The target was a DUF6586 family protein from Gilvimarinus, possibly a single domain of it.

Target sequence: MASLTAQVNRRLASARVILTELAAVPERPPFAEQALLEAGLFHLRCGYTHYLRELCAYYGVKYVAAINTEAEARKALELLDKQPAELAELRQLAERPDSWVSQVVAGYRSCWVSDSAVAAPEIVAGAAPNNLIPTQRLDDVVQVQLTRSSLAEWLDEAQTLIMRHRQSSTEC

Starting minibinder, 67 residues: NNGLYSEEVYQMYVKDALSFYEQYEEAVKEGDTEKAEAARADFEEDAEIALAGGPNPELEEILEKLN

Predicted complex (target, then binder):
């Protein structure tokens, strides 16, 4: 069974293959375009999760299969009295809504949303002068623009960060 | 290099694969079959990933030797 390092490598490379397939055809029907973009995003999200597990394993966590988030990684490492700088960086990124970490997580999460595309009808201005027609909007949901450009940028950021982290840990 | 990876990323995959091959050779020398099988699997995985970015004679030679 391949190591966590190899599993991260395979997932990032798989996302790169998807981007190469997208680049081979300049324009696709929107359905086909979205299917490939989501496949690339899936691979990238999986790679990120395996990287959290790799990082935890490097610092001594023995059972990493339950680790899927920065918070879970932090808790596991705190039980070992460790606070690695690599995880601190990932947690800081995860707190920023515009970071590649947050965008990848939100984009992946959006694949699981089952609501309709229309959150609320247009509100008629004079419909209820005595009261407001209450409408709950989904405006609070962070919009993620999954495009060839954004997917490529997220993958490059992930690749660069992971390479930098791995290089610093091998100086021993 | 067929452009799938940057040169830096490509060289990282090659380096990782060769590192696993060294672990394989060490495990064989120690007679640790389980460790050797694990290291061989890791080598084959990273070698395949690296070779997707272009030919590499050293990795190809090792793959031929193991098969």
């Amino acid at each position: 069974m391949a190591s966590l390092t190899a599993q991260v490598n395979r997932r990032l490379a798989s996302a790169r293959v998807i981007l190469t397939e997208l680049a081979a055809v300049p324009e696709r029907p929107p359905f086909a375009e979205q299917a490939l973009l989501e496949a690339g995003l899936f691979h990238l999200r999986c790679g990120y999760t395996h990287y959290l597990r790799e990082l935890c394993a490097y610092y001594g966590v023995k059972y990493v299969a339950a680790i899927n988030t920065e918070a879970e990684a932090r808790k596991a490492l705190e039980l070992l009295d460790k606070q690695p700088a690599e995880l601190a960086e990932l947690r800081q990124l995860a707190e920023r809504p515009d970071s590649w970490v947050s965008q990848v997580v939100a984009g992946y999460r959006s694949c699981w949303v089952s609501d309709s595309a229309v959150a609320a009808p247009e509100i008629v201005a004079g419909a209820a002068p005595n009261n407001l027609i209450p409408t709950q909007r989904l405006d609070d949901v962070v919009q993620v623009q999954l495009t060839r450009s954004s997917l490529a940028e997220w993958l490059d950021e992930a690749q660069t960060l992971i390479m930098r982290h791995r290089q610093s840990s091998t100086e021993c | 290099n067929n452009g799938l990876y940057s040169e830096e990323v490509y060289q990282m995959y090659v380096k990782d694969a060769l590192s696993f091959y060294e672990q394989y050779e060490e495990a064989v020398k120690e007679g640790d079959t389980e460790k050797a099988e694990a290291a061989r699997a890791d080598f084959e995985e990273d070698a395949e990933i690296a070779l997707a970015g272009g030919p590499n004679p050293e990795l190809e030679e090792i793959l031929e030797k193991l098969n």

The site comprised the target's N-terminal tail (Met1 to Ser3), a helical face from Thr5 to Thr20, and Gln159, Met163 and Arg166 on another helix. The binder met it with a loop and two helices. Every structure and binding verdict here came from computation, with nothing measured. Mutations are always in the binder, and the partners they touch belong to the target.

## Step 1

Glu8Ser + Met12Asn + Phe20Thr altered the binder's first helix, where Glu8 and Met12 rested against Met163 and Phe20 grazed Ser3. Predicted affinity was neither raised nor lowered, so the starting design stayed. Asn12 still reached Met163, while the other two contacts faded. Binder Asp16 gained a salt bridge to Arg166, and Asp46 lost its hydrogen bond to Asn9, perhaps an even trade.

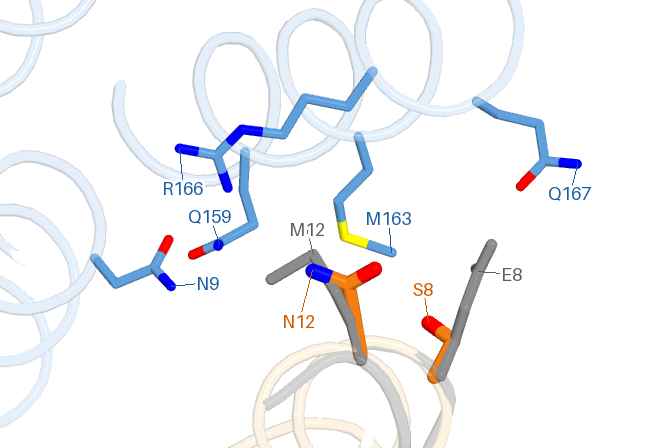
Met12Asn and Glu8Ser near target Met163, with old side chains gray, new ones orange and target residues blue. Throughout, dashed lines are the polar contacts of just the one model drawn; only those that persist from model to model count as bonds in the text.

## Step 2

Val9Ser + Asp46Glu + Glu48Gln replaced a valine touching Gln159 and Met163, an aspartate hydrogen-bonded to Asn9 and a glutamate paired with Arg10. The prediction was a probable impairment. No reliable pose emerged to show which mutation mattered.

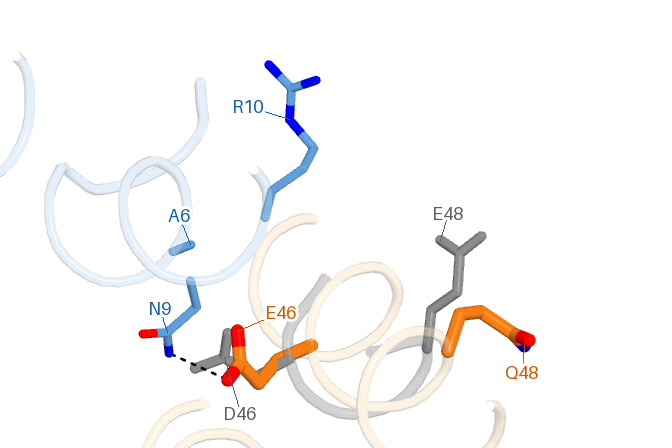
Asp46Glu and Glu48Gln beside target Asn9 and Arg10.

## Step 3

Leu4Phe + Tyr13His + Ile49Val changed the loop's contact with Arg16 and Val17, a tyrosine against Asn9 and an isoleucine spanning Asn9 and Arg10. The set appeared inconsequential for modelled binding. Phe4 and His13 kept the same partners, while Val49 traded Asn9 for Ala13, which binder Tyr5 released.

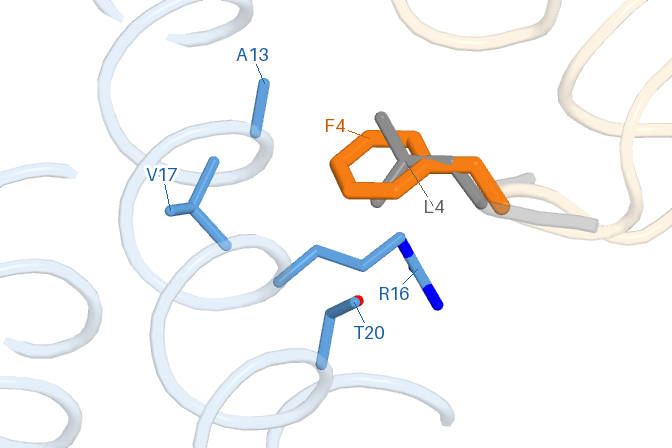
Leu4Phe beside target Arg16 and Val17.

## Step 4

Before Leu4Asp + Val9Thr + Asp42Met, the leucine lay against Arg16 and Val17, the valine met Gln159 and Met163, and the aspartate hydrogen-bonded to Ser3. The computed effect on binding was negative. The pose was uncertain, though lost hydrophobic surface and methionine's weak hydrogen bonding were both plausible costs.

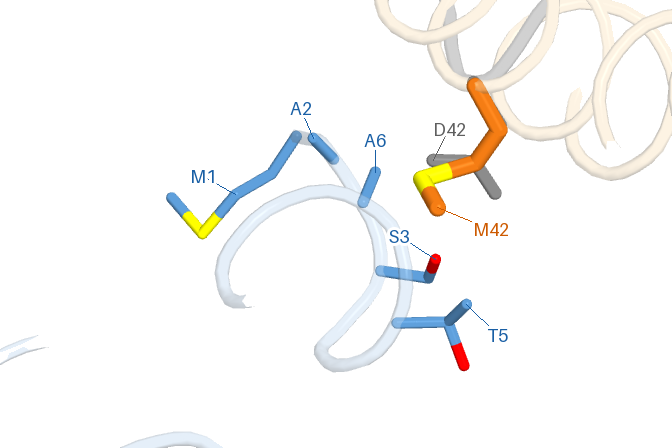
Asp42Met near target Ser3, laid onto the earlier design's pose.

## Step 5

Tyr13Met + Asp42Ser + Glu48Asp changed the partners of Asn9, Ser3 and Arg10, respectively. Binding was expected to decrease relative to the best design so far. The shorter side chains may have fallen out of reach, but no dependable pose confirmed this.

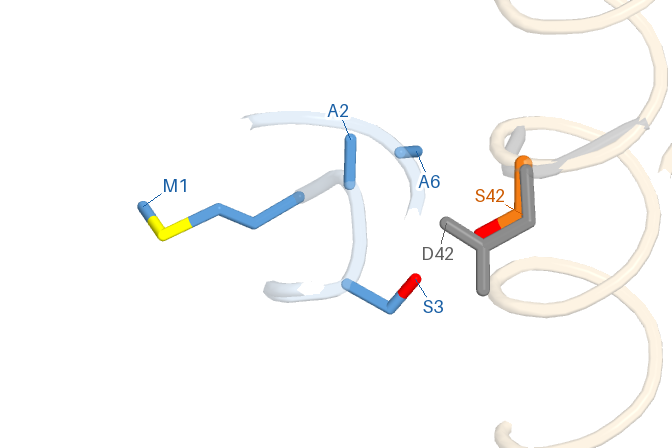
Asp42Ser near target Ala2 and Ser3, laid onto the earlier design's pose.

## Step 6

Ala38Tyr enlarged a second-helix residue that had no lasting target contact. It seemed not to matter for predicted binding. The ring reached Met1, but touching a probably mobile chain end may have been worth little.

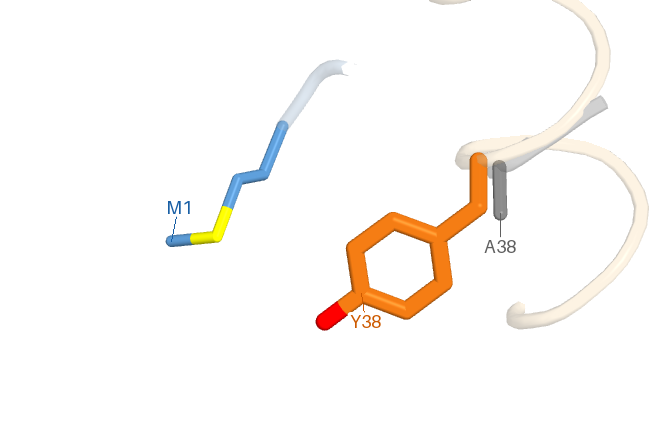
Ala38Tyr beside target Met1.

## Step 7

Ala41His, one turn along, replaced another alanine without a steady partner. Modelled affinity held level. His41 met Met1 and Ala2. Elsewhere in the binder, Asp16 paired with Arg166 and Phe20 settled against Ser3, while Glu45 left Ala6.

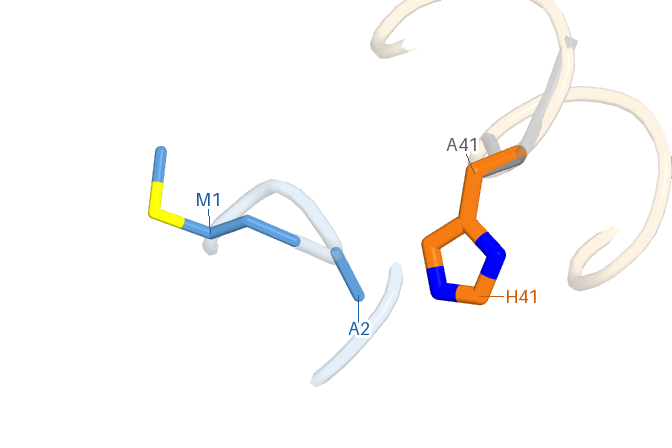
Ala41His beside target Met1 and Ala2.

## Step 8

Glu8Ser + Met12Arg + Asp42Ser replaced two residues lying against Met163 and the aspartate holding Ser3. Impaired binding was the prediction. The binder could not be placed reliably, although losing Asp42 was a feature shared with steps 4 and 5.

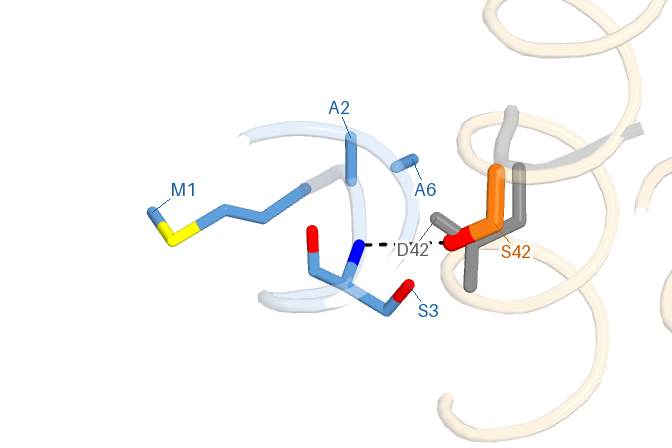
Asp42Ser near target Ser3 and Ala6.

## Step 9

Glu45Asp shortened a second-helix side chain that touched Ala6 and formed a salt bridge with Arg10. It appeared to make no difference to predicted binding, and the starting design remained the best so far. Keeping the charge may have sufficed, but an uncertain pose left the salt bridge's fate unknown.

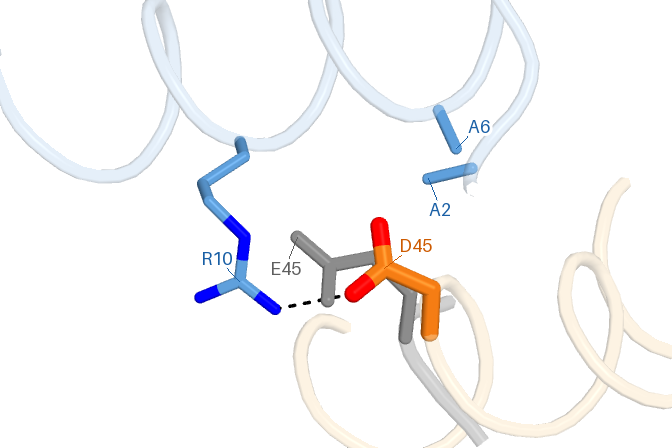
Glu45Asp near target Ala6 and Arg10.

## Step 10

Met12Gln + Glu37Asp + Asp46Gln changed a methionine against Met163, a glutamate with no steady contact and an aspartate hydrogen-bonded to Asn9. The effect on computed binding was strongly positive, and all three were carried forward.

Gln12 stayed on Met163 and Asp37 remained unengaged. Gln46 kept the hydrogen bond and also nestled against Asn9. Binder Phe20 gained Thr5 and Ala6, while Asp42 lost its bond to the Ser3 side chain. A longer, neutral amide that both donates and accepts hydrogen bonds may have suited Asn9 better, but no mutation was isolated as the cause.

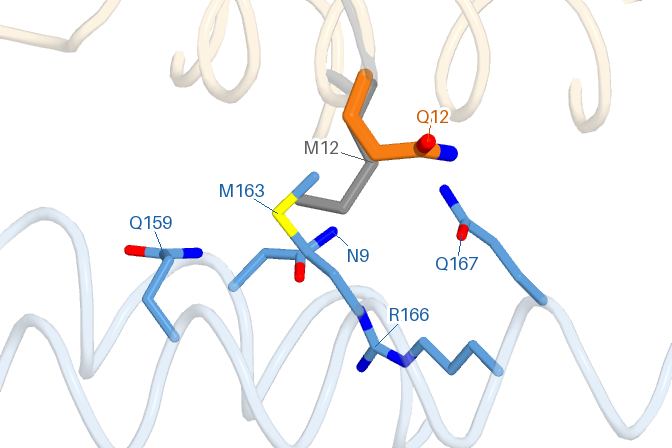
Met12Gln near target Gln159, Met163 and Arg166.

## Step 11

Ile49Val trimmed a carbon from the second-helix residue touching Asn9 and Arg10. Binding was expected to increase over the best design so far, and the mutation was kept. Val49 touched only Arg10, possibly easing crowding around Asn9. It had brought no gain in step 3, so its value apparently depended on the surrounding sequence.

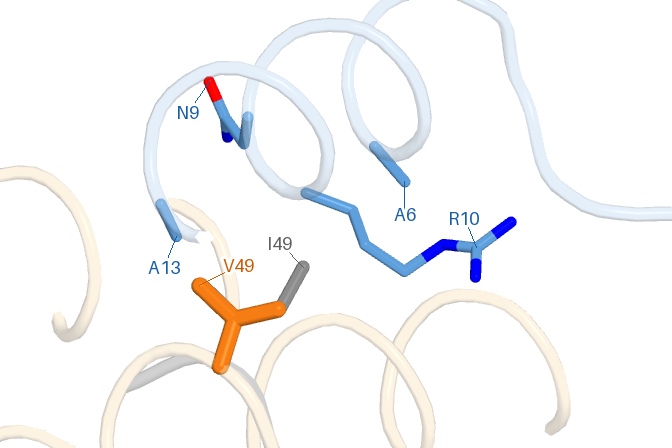
Ile49Val near target Asn9 and Arg10.

## Step 12

Tyr13His + Asp42Tyr + Gln46Ser replaced residues then hydrogen-bonded to Gln159, the Ser3 backbone and Asn9, respectively. The combination seemed to hurt modelled binding badly. No trustworthy pose remained, and resizing so many polar partners may have dismantled the network.

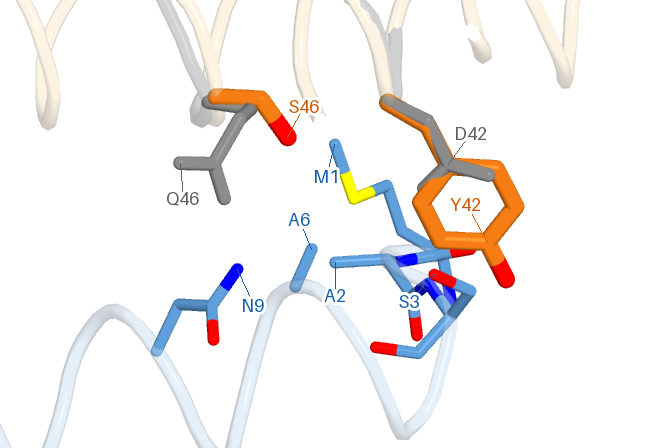
Asp42Tyr and Gln46Ser near target Ser3 and Asn9, laid onto the earlier design's pose.

## Step 13

Phe20Met + Ala38Tyr + Ala41His changed a ring lying on Thr5 and Ala6 and two alanines without stable contacts. Predicted affinity was raised, and all three were retained.

Met20 kept both partners, Tyr38 hydrogen-bonded to the Ser3 backbone and His41 leaned on Met1. Binder Glu45 lost its packing against Arg10 but kept the salt bridge. Neither alanine mutation had helped alone in the starting design, so the gain could have reflected cooperation around the tail, the flexible methionine or the intervening mutations.

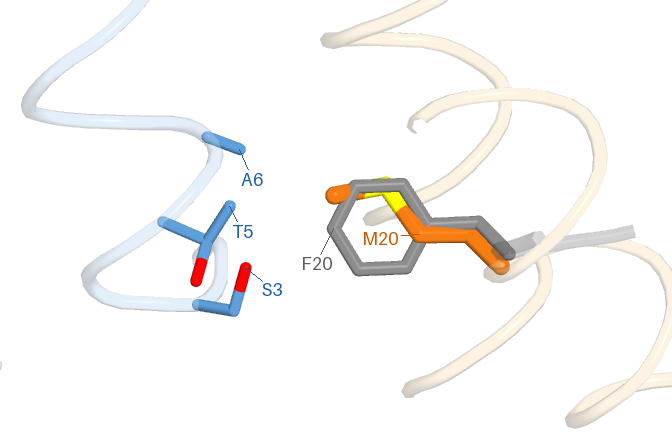
Phe20Met beside target Thr5 and Ala6.

## Step 14

Gln12Glu + Asp16Glu + His41Ile altered a contact with Met163, a hydrogen bond to Asn9 and a contact with Met1. The computed verdict was a probable impairment. Those interactions all survived, Glu16 added a salt bridge to Arg166, and binder Val49 reached Asn9. However, binder Met20 left Ala6 and Tyr38 lost its bond to Ser3, which may have outweighed the new charge pair.

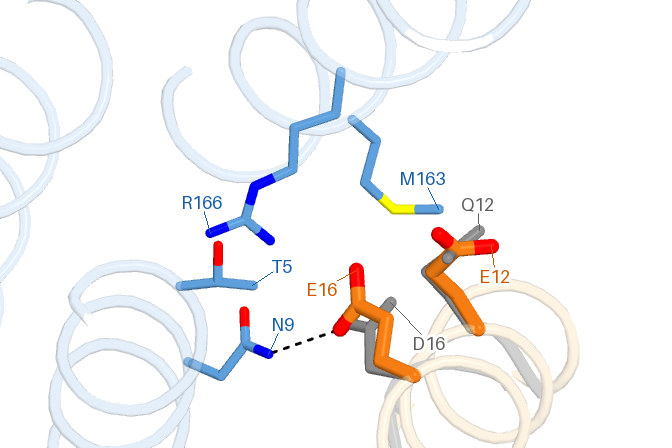
Asp16Glu and Gln12Glu near target Asn9, Met163 and Arg166.

## Step 15

Asp42Glu lengthened the residue hydrogen-bonded to both the backbone and side chain of Ser3. It appeared highly detrimental to predicted binding. Glu42 kept those bonds, yet binder Met20 lost Thr5 and Ala6, and Tyr38 lost its Ser3 bond, while Gln46 gained Ala6 and Val49 gained Asn9. The extra methylene probably shifted the fit at the expense of neighbouring contacts.

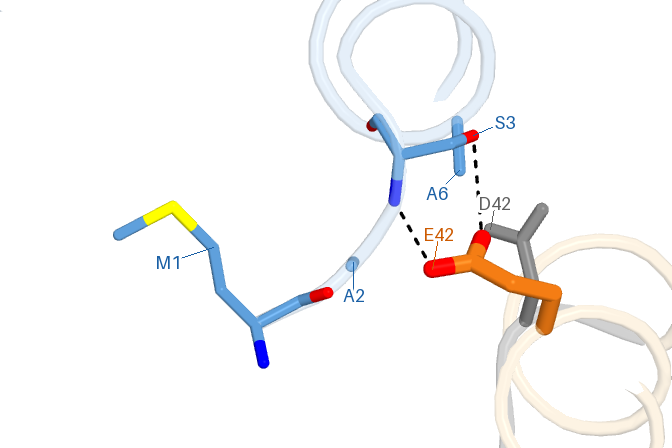
Asp42Glu beside target Ser3 and Ala6.

## Step 16

Tyr5Trp + Met20Phe + Gln46Phe replaced a loop residue on Ala13, the methionine on Thr5 and Ala6, and the glutamine bonded to Asn9. Binding was expected to fall far below that of the best design so far. The pose was unresolved, but phenylalanine could not have supplied the glutamine's hydrogen bond.

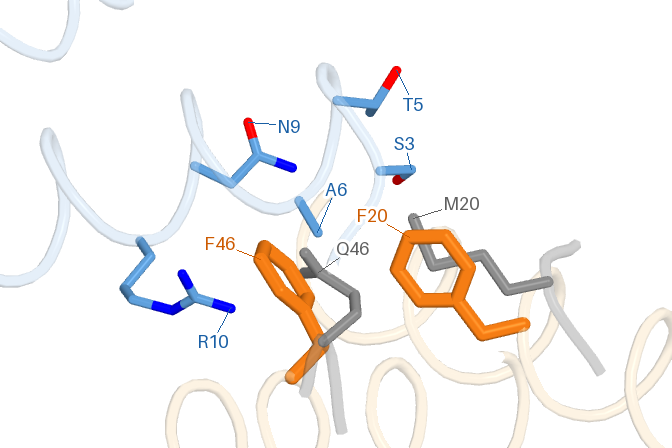
Gln46Phe and Met20Phe near target Thr5, Ala6 and Asn9.

## Step 17

Gln46Arg changed only the glutamine that lay against Asn9 and hydrogen-bonded to it. This seemed to damage computed binding severely. No reliable contacts could be read, though arginine's length and its positive charge near target Arg10 were plausible causes.

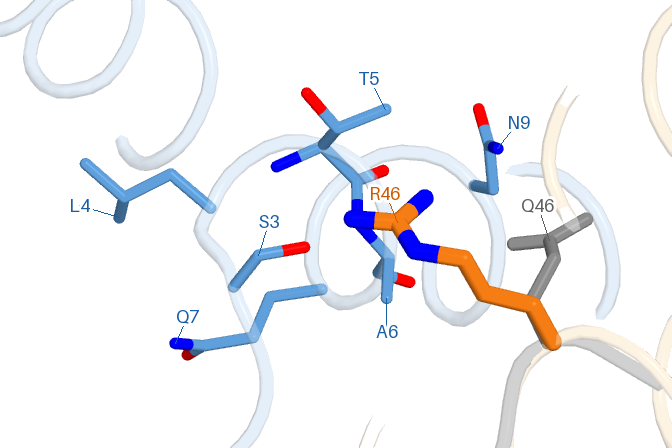
Gln46Arg near target Ala6 and Asn9, laid onto the earlier design's pose.

## Step 18

Tyr13Gln + Asp16Gln + Glu45Ile replaced a tyrosine linking Asn9 and Gln159, an aspartate bonded to Asn9, and a glutamate touching Ala2 and paired with Arg10. The predicted effect on binding was strongly negative. Gln16 kept its hydrogen bond, but Gln13 and Ile45 only brushed the target. Losing the aromatic packing, Gln159 bond and salt bridge likely outweighed new contacts from binder Tyr38 to Met1 and Val49 to Asn9.

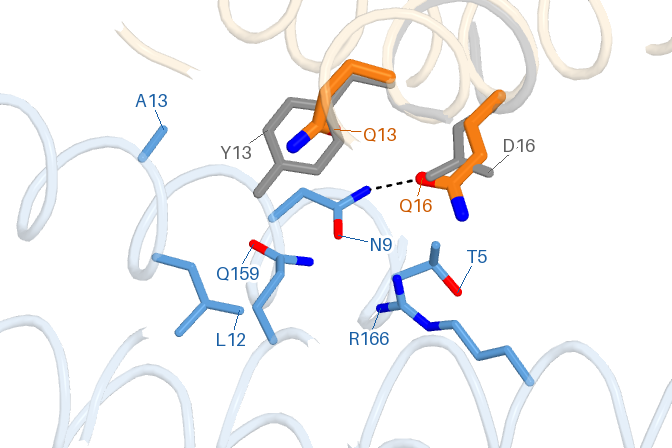
Asp16Gln and Tyr13Gln near target Asn9 and Gln159.

## What the predictions favored

The best design came from step 13 and was predicted to bind far better than the start, with a confidently modelled interface. It carried Met12Gln + Phe20Met + Glu37Asp + Ala38Tyr + Ala41His + Asp46Gln + Ile49Val.

Final sequence: NNGLYSEEVYQQYVKDALSMYEQYEEAVKEGDTEKADYARHDFEEQAEVALAGGPNPELEEILEKLN

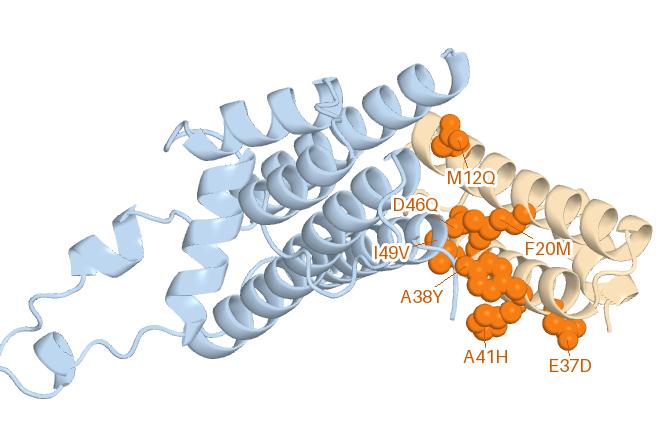
The final complex, with the target pale blue, the binder pale orange and side chains that differ from the start as orange spheres.

The predictions favored closely sized polar partners for target Ser3 and Asn9. At Ser3, that meant a short carboxylate, binder Asp42, accompanied by Tyr38. Around Asn9, it meant a neutral amide, Gln46, with Asp16 and the aromatic Tyr13, which also reached Gln159. Target Arg10 suited a small hydrophobic Val49 and an acid at binder position 45. Supporting contacts, whose separate worth was less clear, came from binder Met20 on Thr5 and Ala6, His41 on Met1, Gln12 on Met163, and Leu4 on Arg16 and Val17.

The clearest things to avoid were lengthening Asp42 and placing arginine at position 46, each very costly alone. Every variant lacking Asp42 was predicted to bind worse, as was every later replacement of Gln46. A salt bridge to target Arg166 never accompanied a gain, so the predictions favored preserving the fit around Ser3 and Asn9 over simply adding contacts.